Fitting a minibinder to a bacterial virulence protein

How do you cover greasy side chains when charged ones sit right next to them? This site on a bacterial virulence protein mixes an exposed phenylalanine and methionine with arginine, lysine and acidic residues. Nonpolar surfaces benefit from being hidden from water, while charges are costly to bury without a partner. Every structure and outcome described here is computed, and none rests on a binding measurement.

The target sequence, possibly one domain of the full protein: MNRGVITISESGTVSIPTDTVWMTMQEIADMYNVFGCYVRKAVKAIFKDGILKEQGVRRHVRKNDRISYDVYSLELVIAVAFRINSIESRAFREFIMQAIIKKQTNRPKLVCLWSKNIMV

The 89-residue starting binder: MPRRYRMRYRDFKGNEREILIDEEQYEELREDYEEFGKPQAFLALVLLNPEIMRELQQALFRRYGKVTARDFERFFFEEGVEFISVEEV

The predicted pose of the binder on its target:
């Protein structure tokens, strides 16, 4: 299965893949340079709080009879960035904000990323 | 009434240690094992002990210098600390 994986260098440089982003929890943990358990807790909280629905953002992949794993969409990867605190997660949050501002420079209005599913 | 669990491990100096954890912490260990094939929350629980945290950080810094979280996890589970068991008490 061809899938995109985002990486963030030590310098904070974000590498965006050409394929559609689908990442395992371990790949997300590596991206943000945090322990895997912190990502699992963040993902659990995201689904528990109803911020994102599992349908459409989580996909089960069966590689063969003995190997299967879950992958998560870009929406989930972004949501995790706001629940963990690392140099890399802050760099990714800044990268997203700059991408929005750059798009607004090409358009007349600033657009906020709001979702009806984001709850306190 | 709340269930308690005893988590046992051996630190990298060979000392056996115990942590009493609650049901929520136990569930985290179980869920981590399902997700990662190892009890990664065990790392977080052990690192609450500042002496162990400092000793592991010093050992890694002397040997490798700057390391990633993945490198620290690998060292922790492979060379640093040995998970023994978790049991309901």
């Amino acid at each position: 299965m061809n899938r995109g994986v985002i990486t963030i260098s030590e310098s904070g440089t974000v590498s965006i893949p050409t394929d559609t982003v689908w990442m395992t929890m371990q790949e997300i943990a590596d991206m943000y340079n945090v322990f895997g358990c912190y990502v699992r807790k963040a993902v659990k909280a995201i689904f528990k709080d109803g911020i994102l629905k599992e349908q459409g953002v989580r996909r089960h992949v069966r590689k063969n009879d003995r190997i299967s794993y879950d992958v998560y969409s870009l929406e989930l990867v972004i949501a995790v960035a706001f629940r963990i605190n690392s140099i890399e997660s802050r760099a990714f949050r800044e990268f997203i904000m700059q991408a929005i501002i750059k798009k607004q420079t090409n358009r007349p209005k600033l657009v906020c990323l709001w979702s009806k599913n984001i709850m306190v | 009434m709340p269930r308690r669990y005893r988590m046992r491990y051996r630190d990298f100096k060979g000392n056996e240690r115990e942590i009493l954890i609650d049901e929520e912490q136990y569930e985290e260990l179980r869920e981590d094992y399902e997700e990662f094939g190892k009890p990664q929350a065990f790392l977080a629980l052990v690192l609450l002990n500042p002496e162990i945290m400092r000793e592991l950080q010093q050992a890694l810094f002397r040997r490798y210098g700057k390391v990633t979280a993945r490198d620290f996890e690998r060292f922790f589970f492979e060379e640093g600390v040995e998970f023994i068991s978790v049991e309901e008490v």

At the start, the binder's first helix faces the target's Met25, Arg40 and Lys44, while its second and fourth helices meet the target loop from Asn33 to Phe35. Each round mutates the current lead, the best design so far, and is judged against it. All mutations are in the binder.

What does Glu28Trp + Ala69Gln do to the starting design? The variant is expected to be a much weaker binder. Glu28 only grazes the target's Arg40 and Lys41, whereas Ala69 nestles against the target's Asn33, Val34 and Phe35, hydrogen bonding to Asn33 through its backbone. Either larger side chain might crowd the interface, but the variant has no reliable pose to inspect.

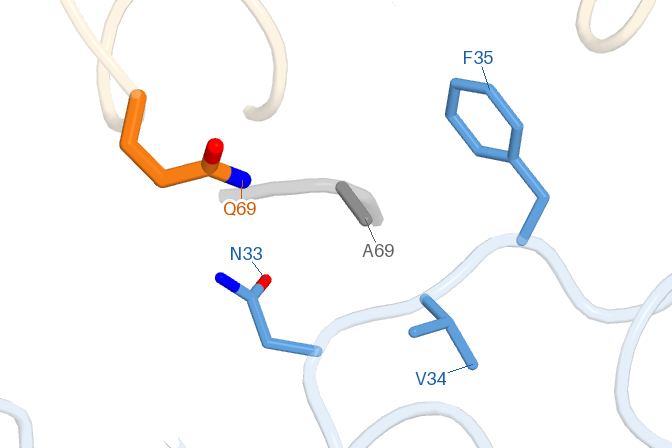
Ala69Gln, laid onto the earlier pose, beside the target's Asn33, Val34 and Phe35, with the old side chain gray, the new one orange and target residues blue. The close-ups each come from a single predicted structure, whose polar contacts are dashed; the discussion ignores those that don't recur across predictions.

How does Leu43Gln + Phe72Leu fare? It ranks far worse. Leu43 in the second helix and Phe72 in the fourth both rest on the target's Phe35. Making one polar and shrinking the other plausibly spoils the ring's greasy cover, though no convincing complex emerges to confirm this.

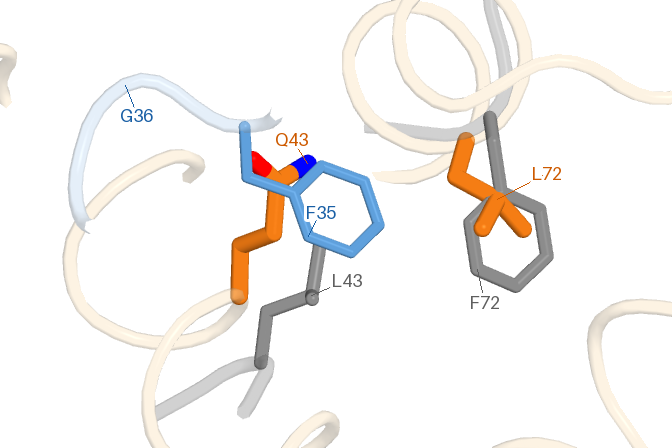
Leu43Gln + Phe72Leu with the target's Phe35 and Gly36.

And Leu20Ile + Glu28Asp? This pair comes out ahead in the prediction and becomes the current lead. Position 20, on a strand, makes no lasting target contact before or after. Asp28 turns a glancing approach into salt bridges with the target's Arg40 and Lys41, and also packs against Lys41. The shorter acid probably places its charge better, although it is not tested alone.

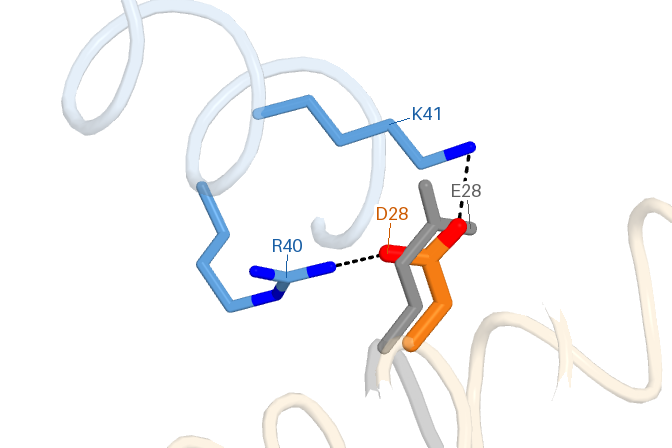
Glu28Asp with the target's Arg40 and Lys41.

What follows from Pro2Gly + Glu73Ile? Predicted affinity drops sharply, and the pose becomes uncertain. In the lead, Pro2 lies in a loop with no stable target contact, while Glu73 touches the target's Phe35 and hydrogen bonds to the backbone of its Gly36. Isoleucine cannot make that bond and glycine may loosen the binder, but this round cannot separate the effects.

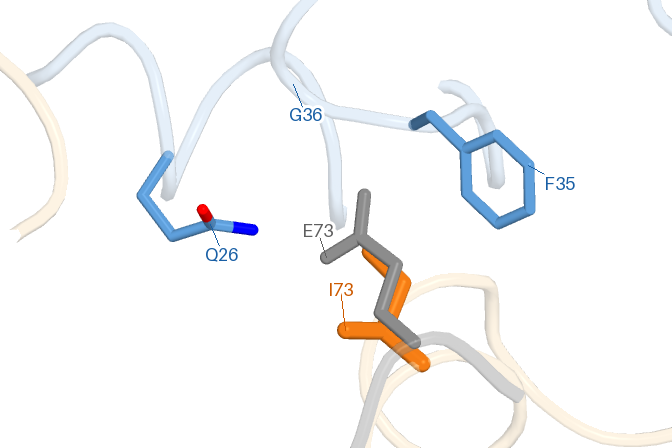
Glu73Ile with the target's Gln26, Phe35 and Gly36.

Where does Leu43Ile + Ala44Gly + Gln57Glu + Phe77Glu land? It is predicted to bind more tightly, and all four mutations are kept. Ile43 maintains nonpolar contact with the target's Phe35, which the binder's Met53 now reaches too. Gly44 still skims the target's Cys37, and positions 57 and 77 stay clear of the interface. Asp28 gains a backbone hydrogen bond to the target's Arg40 but loses its Lys41 salt bridge, Asp32 stops packing on Arg40, and Gln40 loses its bond to the target's Cys37 backbone. Fuller cover of Phe35 may help, but no single mutation can claim the gain.

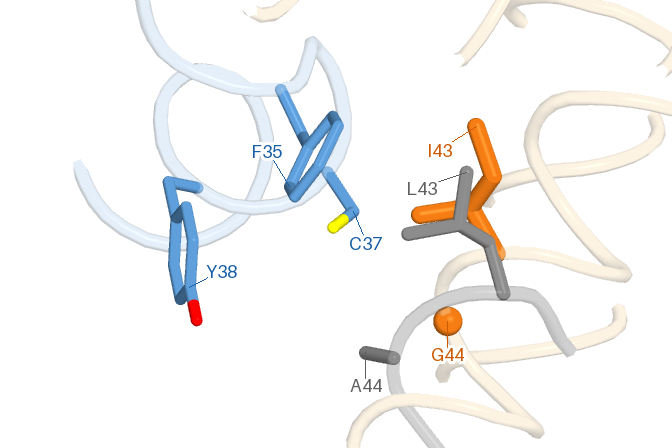
Leu43Ile + Ala44Gly with the target's Phe35, Cys37 and Tyr38.

What about Phe36Leu + Lys66Leu? The design falls far behind in the prediction, with no dependable pose. The binder's Phe36, in the first helix, spans the target's Met25, Gly36 and Arg40, while the loop residue Lys66 now only brushes the target's Glu10. Losing the broad aromatic ring seems the likelier cause.

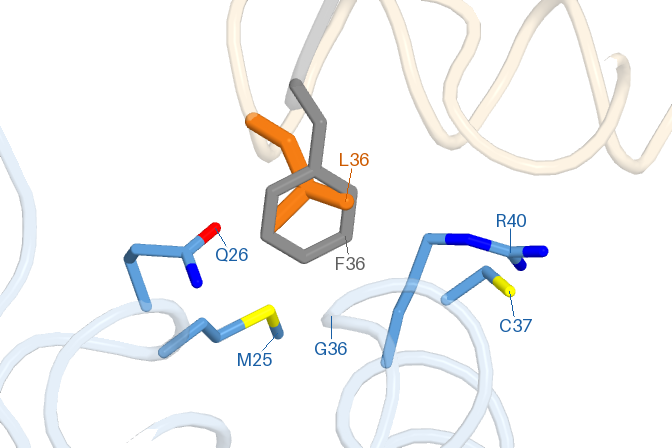
Phe36Leu with the target's Met25, Gln26, Gly36, Cys37 and Arg40.

How does Asp32Tyr + Phe36Asp compare with the lead? It is expected to reduce affinity greatly. Tyr32 packs against the target's Cys37 and Lys41 but gives up Asp32's salt bridge to the target's Arg40. Asp36 makes its own bridge to Arg40, yet abandons the target's Met25 and Gly36. Glu35 also leaves Met25, and Asp28 shifts from Arg40 toward Lys41. A relocated charge apparently cannot make up for uncovering the methionine.

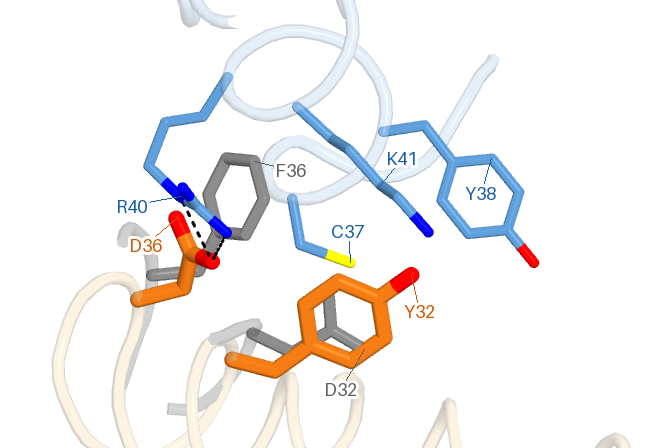
Asp32Tyr + Phe36Asp with the target's Cys37, Tyr38, Arg40 and Lys41, the old binder laid onto the new pose.

What is the effect of Leu47Phe + Met53Thr? The result ranks much worse. Leu47, in the second helix, touches the target's Phe35 and Tyr38, whereas Phe47 keeps only Phe35. In the third helix, Thr53 no longer reaches Phe35 as methionine does. Asp28 also trades its backbone bond to the target's Arg40 for a Lys41 salt bridge. A poorer fit around Phe35 is a reasonable reading.

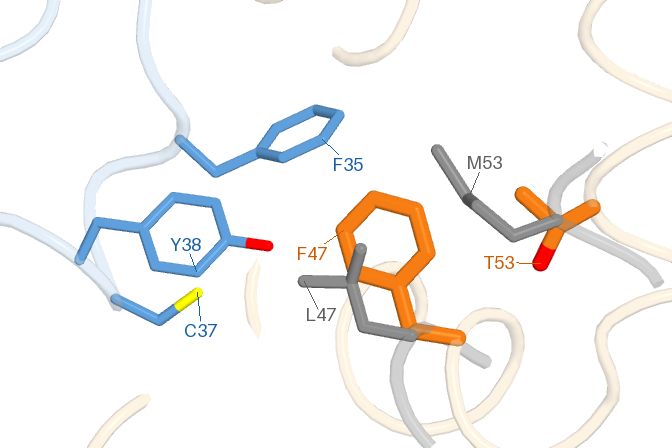
Leu47Phe + Met53Thr with the target's Phe35, Cys37 and Tyr38.

What happens with Glu31Gln + Ala69Asp? A far weaker binder is predicted, and it cannot be placed with confidence. Gln31 lacks the charge that pairs Glu31 with the target's Arg40 and Lys44. Asp69 brings a charge to where alanine lies against the target's Val34 and Phe35, which could be especially costly in such nonpolar surroundings.

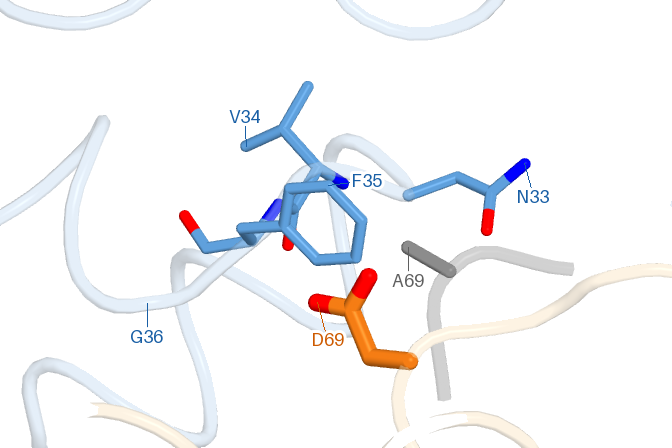
Ala69Asp with the target's Asn33, Val34, Phe35 and Gly36.

How does Phe36Asn + Gln40Met + Ala69Pro + Arg70Ser turn out? It trails the lead by a wide margin in the prediction. Asn36 removes the ring lying on the target's Met25, and Met40 cannot copy Gln40's hydrogen bond to the target's Gly36 backbone. Pro69 has no backbone NH to donate, and Ser70 replaces an arginine that lightly touches the target's Gln26 and Asp30. Without a trustworthy pose, the blame cannot be divided.

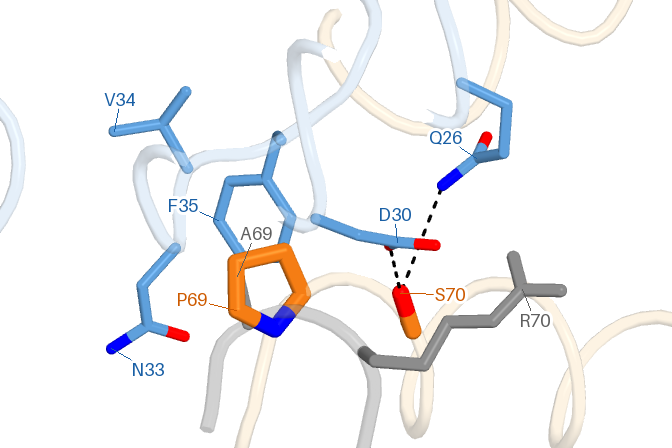
Ala69Pro + Arg70Ser with the target's Gln26, Asp30, Asn33, Val34 and Phe35.

What comes of Glu31Arg + Leu47Phe? The variant is predicted to bind much more weakly and finds no settled pose. Arg31 puts a positive charge opposite the target's Arg40 and Lys44, likely turning attraction into repulsion. Phe47 again replaces the leucine beside the target's Phe35 and Tyr38, so it may share responsibility.

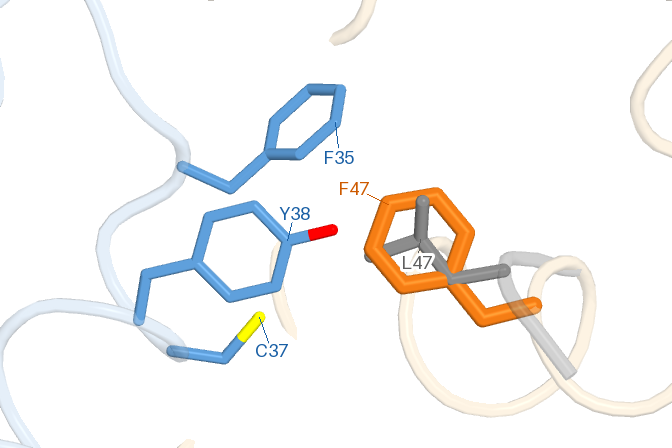
Leu47Phe with the target's Phe35, Cys37 and Tyr38.

And Glu35Tyr + Glu73Asp? This combination ranks far worse. Tyr35 leans on the target's Met25, just as Glu35 does. Glu73 by now only skims the target's Gln26, Phe35 and Gly36, and Asp73 keeps just the touch on Gln26. These small contact changes do not explain so large a drop.

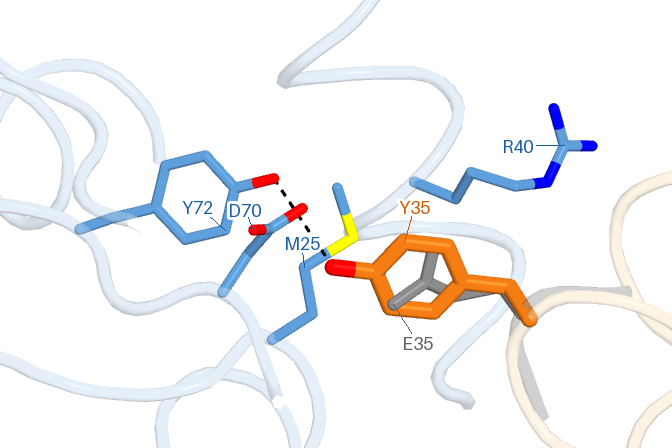
Glu35Tyr with the target's Met25, Arg40, Asp70 and Tyr72.

Where does Glu35Arg + Phe72Gln leave the design? It ends up far behind in the prediction, without a credible pose. Arg35 replaces a residue that rests on the target's Met25, bringing positive charge near the target's Arg40. Gln72 removes an aromatic partner of the target's Phe35. Both are plausible liabilities.

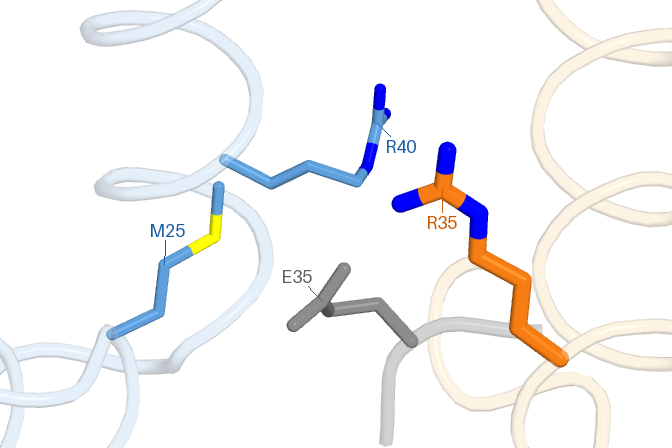
Glu35Arg, laid onto the earlier pose, with the target's Met25 and Arg40.

What does Ala69Gln + Arg70Tyr bring? It is expected to reduce affinity substantially. Both new side chains hydrogen bond to the target's Asp30, and Gln69 still touches the target's Phe35. However, the backbone bond from position 69 to the target's Asn33 disappears, along with the packing on Val34, and the binder's Phe36 slips off the target's Arg40. The close approach that alanine allows seems worth more than the new hydrogen bonds.

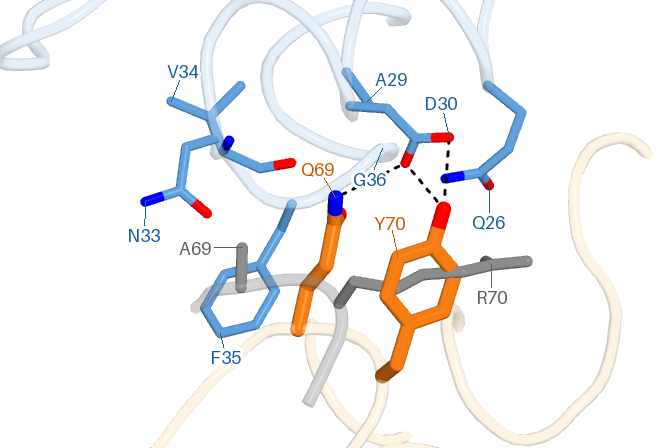
Ala69Gln + Arg70Tyr with the target's Gln26, Ala29, Asp30 and Asn33 through Gly36.

How about Asp32Phe + Met53Arg? The modelled binding is much weaker, and the pose is unreliable. Asp32 packs against the target's Cys37 and forms a salt bridge with its Arg40, a bridge phenylalanine cannot make. Arg53 introduces a charge where methionine touches the target's Phe35. Either mismatch could contribute.

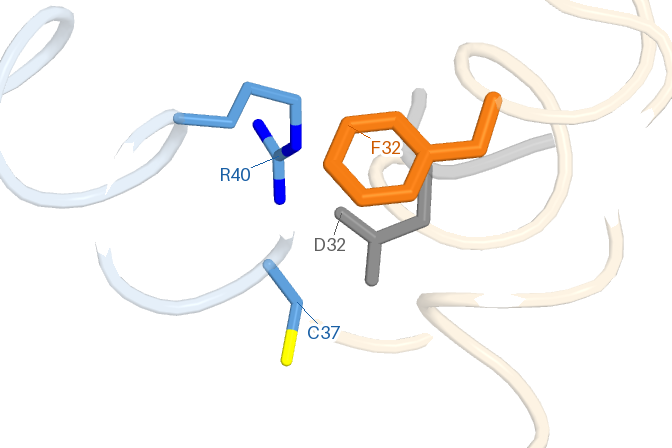
Asp32Phe, laid onto the earlier pose, with the target's Cys37 and Arg40.

What changes with Asp71Glu + Glu73Ile? The pair is expected to enhance affinity and takes over as the current lead. Neither new residue, both in the fourth helix, holds a steady target contact, so the effect looks indirect. The binder's Gln40 gains a hydrogen bond to the target's Gln26, Thr68 gains one to the target's Asn33, and Asp28 recovers its Lys41 salt bridge, while Met53 leaves the target's Phe35. Ile73 also appeared in a losing variant, so its earlier partner Pro2Gly, or the different background, may account for that loss.

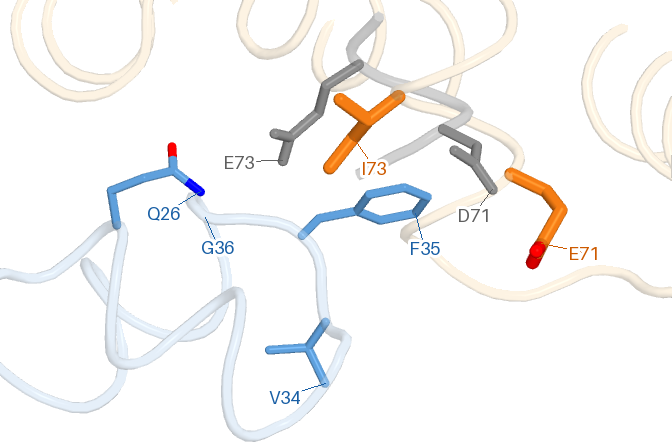
Asp71Glu + Glu73Ile with the target's Gln26, Val34, Phe35 and Gly36.

How does Glu31Pro + Glu35Ala + Ala69Pro + Arg70Pro perform? It ranks far worse, and no clear pose survives. Pro31 removes salt bridges to the target's Arg40 and Lys44, and Ala35 offers less surface to the target's Met25. In the lead, Ala69 and Arg70 both bond to the target's Asn33 through their backbones, and Arg70 pairs with the target's Glu88. Prolines probably disrupt those bonds and may distort the helices too.

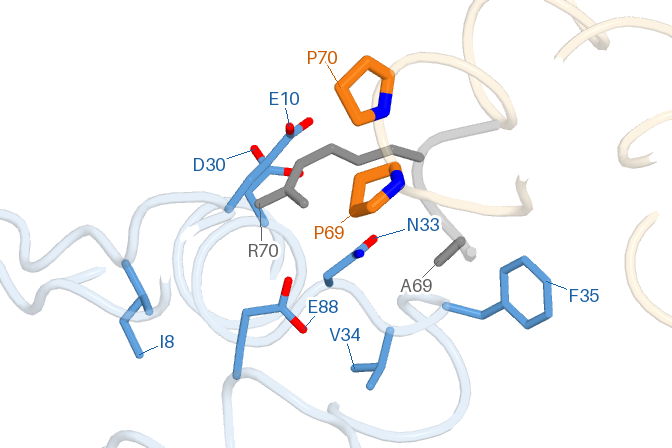
Ala69Pro + Arg70Pro, laid onto the earlier pose, with the target's Ile8, Glu10, Asp30, Asn33, Val34, Phe35 and Glu88.

What is the outcome of Glu31Trp + Glu35Asn? This variant is expected to be a stronger binder and becomes the current lead. Trp31 gives up the glutamate's salt bridges but lies across the target's Met25, Arg40 and Lys44, while Asn35 stays on Met25. Asp28 switches its salt bridge from the target's Lys41 to Lys44, and both Asp28 and Asp32 now pack on Arg40. Asp32 leaves the target's Cys37, and Phe36 leaves Arg40. The indole plausibly covers the methionine and the hydrocarbon stems of the basic residues while the aspartates handle their charges, though Asn35 may also contribute.

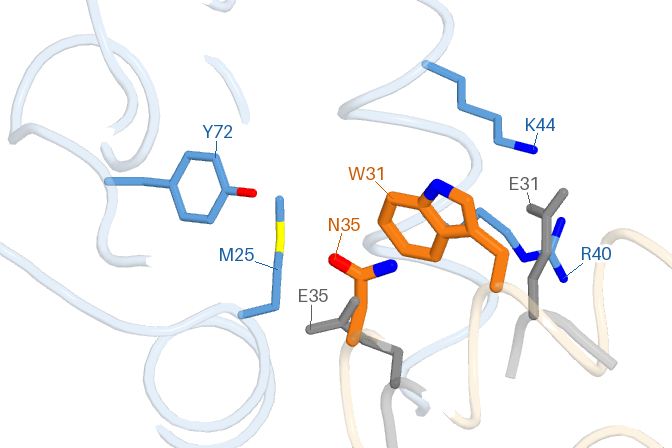
Glu31Trp + Glu35Asn with the target's Met25, Arg40, Lys44 and Tyr72.

That design is the best overall, ranking far better than the start, with a confidently predicted interface. It carries Leu20Ile + Glu28Asp + Glu31Trp + Glu35Asn + Leu43Ile + Ala44Gly + Gln57Glu + Asp71Glu + Glu73Ile + Phe77Glu.

Its sequence: MPRRYRMRYRDFKGNEREIIIDEEQYEDLRWDYENFGKPQAFIGLVLLNPEIMRELEQALFRRYGKVTAREFIRFFEEEGVEFISVEEV

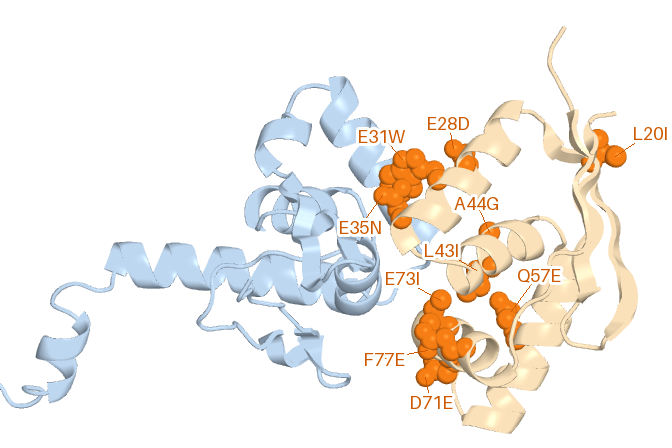
The final complex, with the target pale blue, the binder pale orange and side chains that differ from the start as orange spheres.

So what does this target want? Since mutations always came in groups, the lessons for single positions are inferences. The predictions favor nonpolar cover for the target's Phe35, supplied by the binder's Ile43, Leu47, Ala69 and Phe72. They also favor aromatic rings over the target's Met25, from Trp31 and Phe36, with Asn35 alongside. The target's Arg40 and Lys44 suit short acids at binder positions 28 and 32, and with those present, position 31 need not be charged.

Polar contacts complete the modelled interface. The binder's Gln40 hydrogen bonds to the target's Gln26 and Gly36, while Thr68, Ala69 and Arg70 hold the target's Asn33. The binder's Lys66 and Arg70 pair with the target's Glu10 and Glu88, respectively.

The predictions argue against positive charge facing the target's Arg40, polar replacements at binder positions 43 and 72, and prolines in the contacting helices. They favor keeping the acid at 32, the phenylalanines at 36 and 72, the leucine at 47, and the small alanine at 69 that lets the binder's backbone sit close to the target's loop.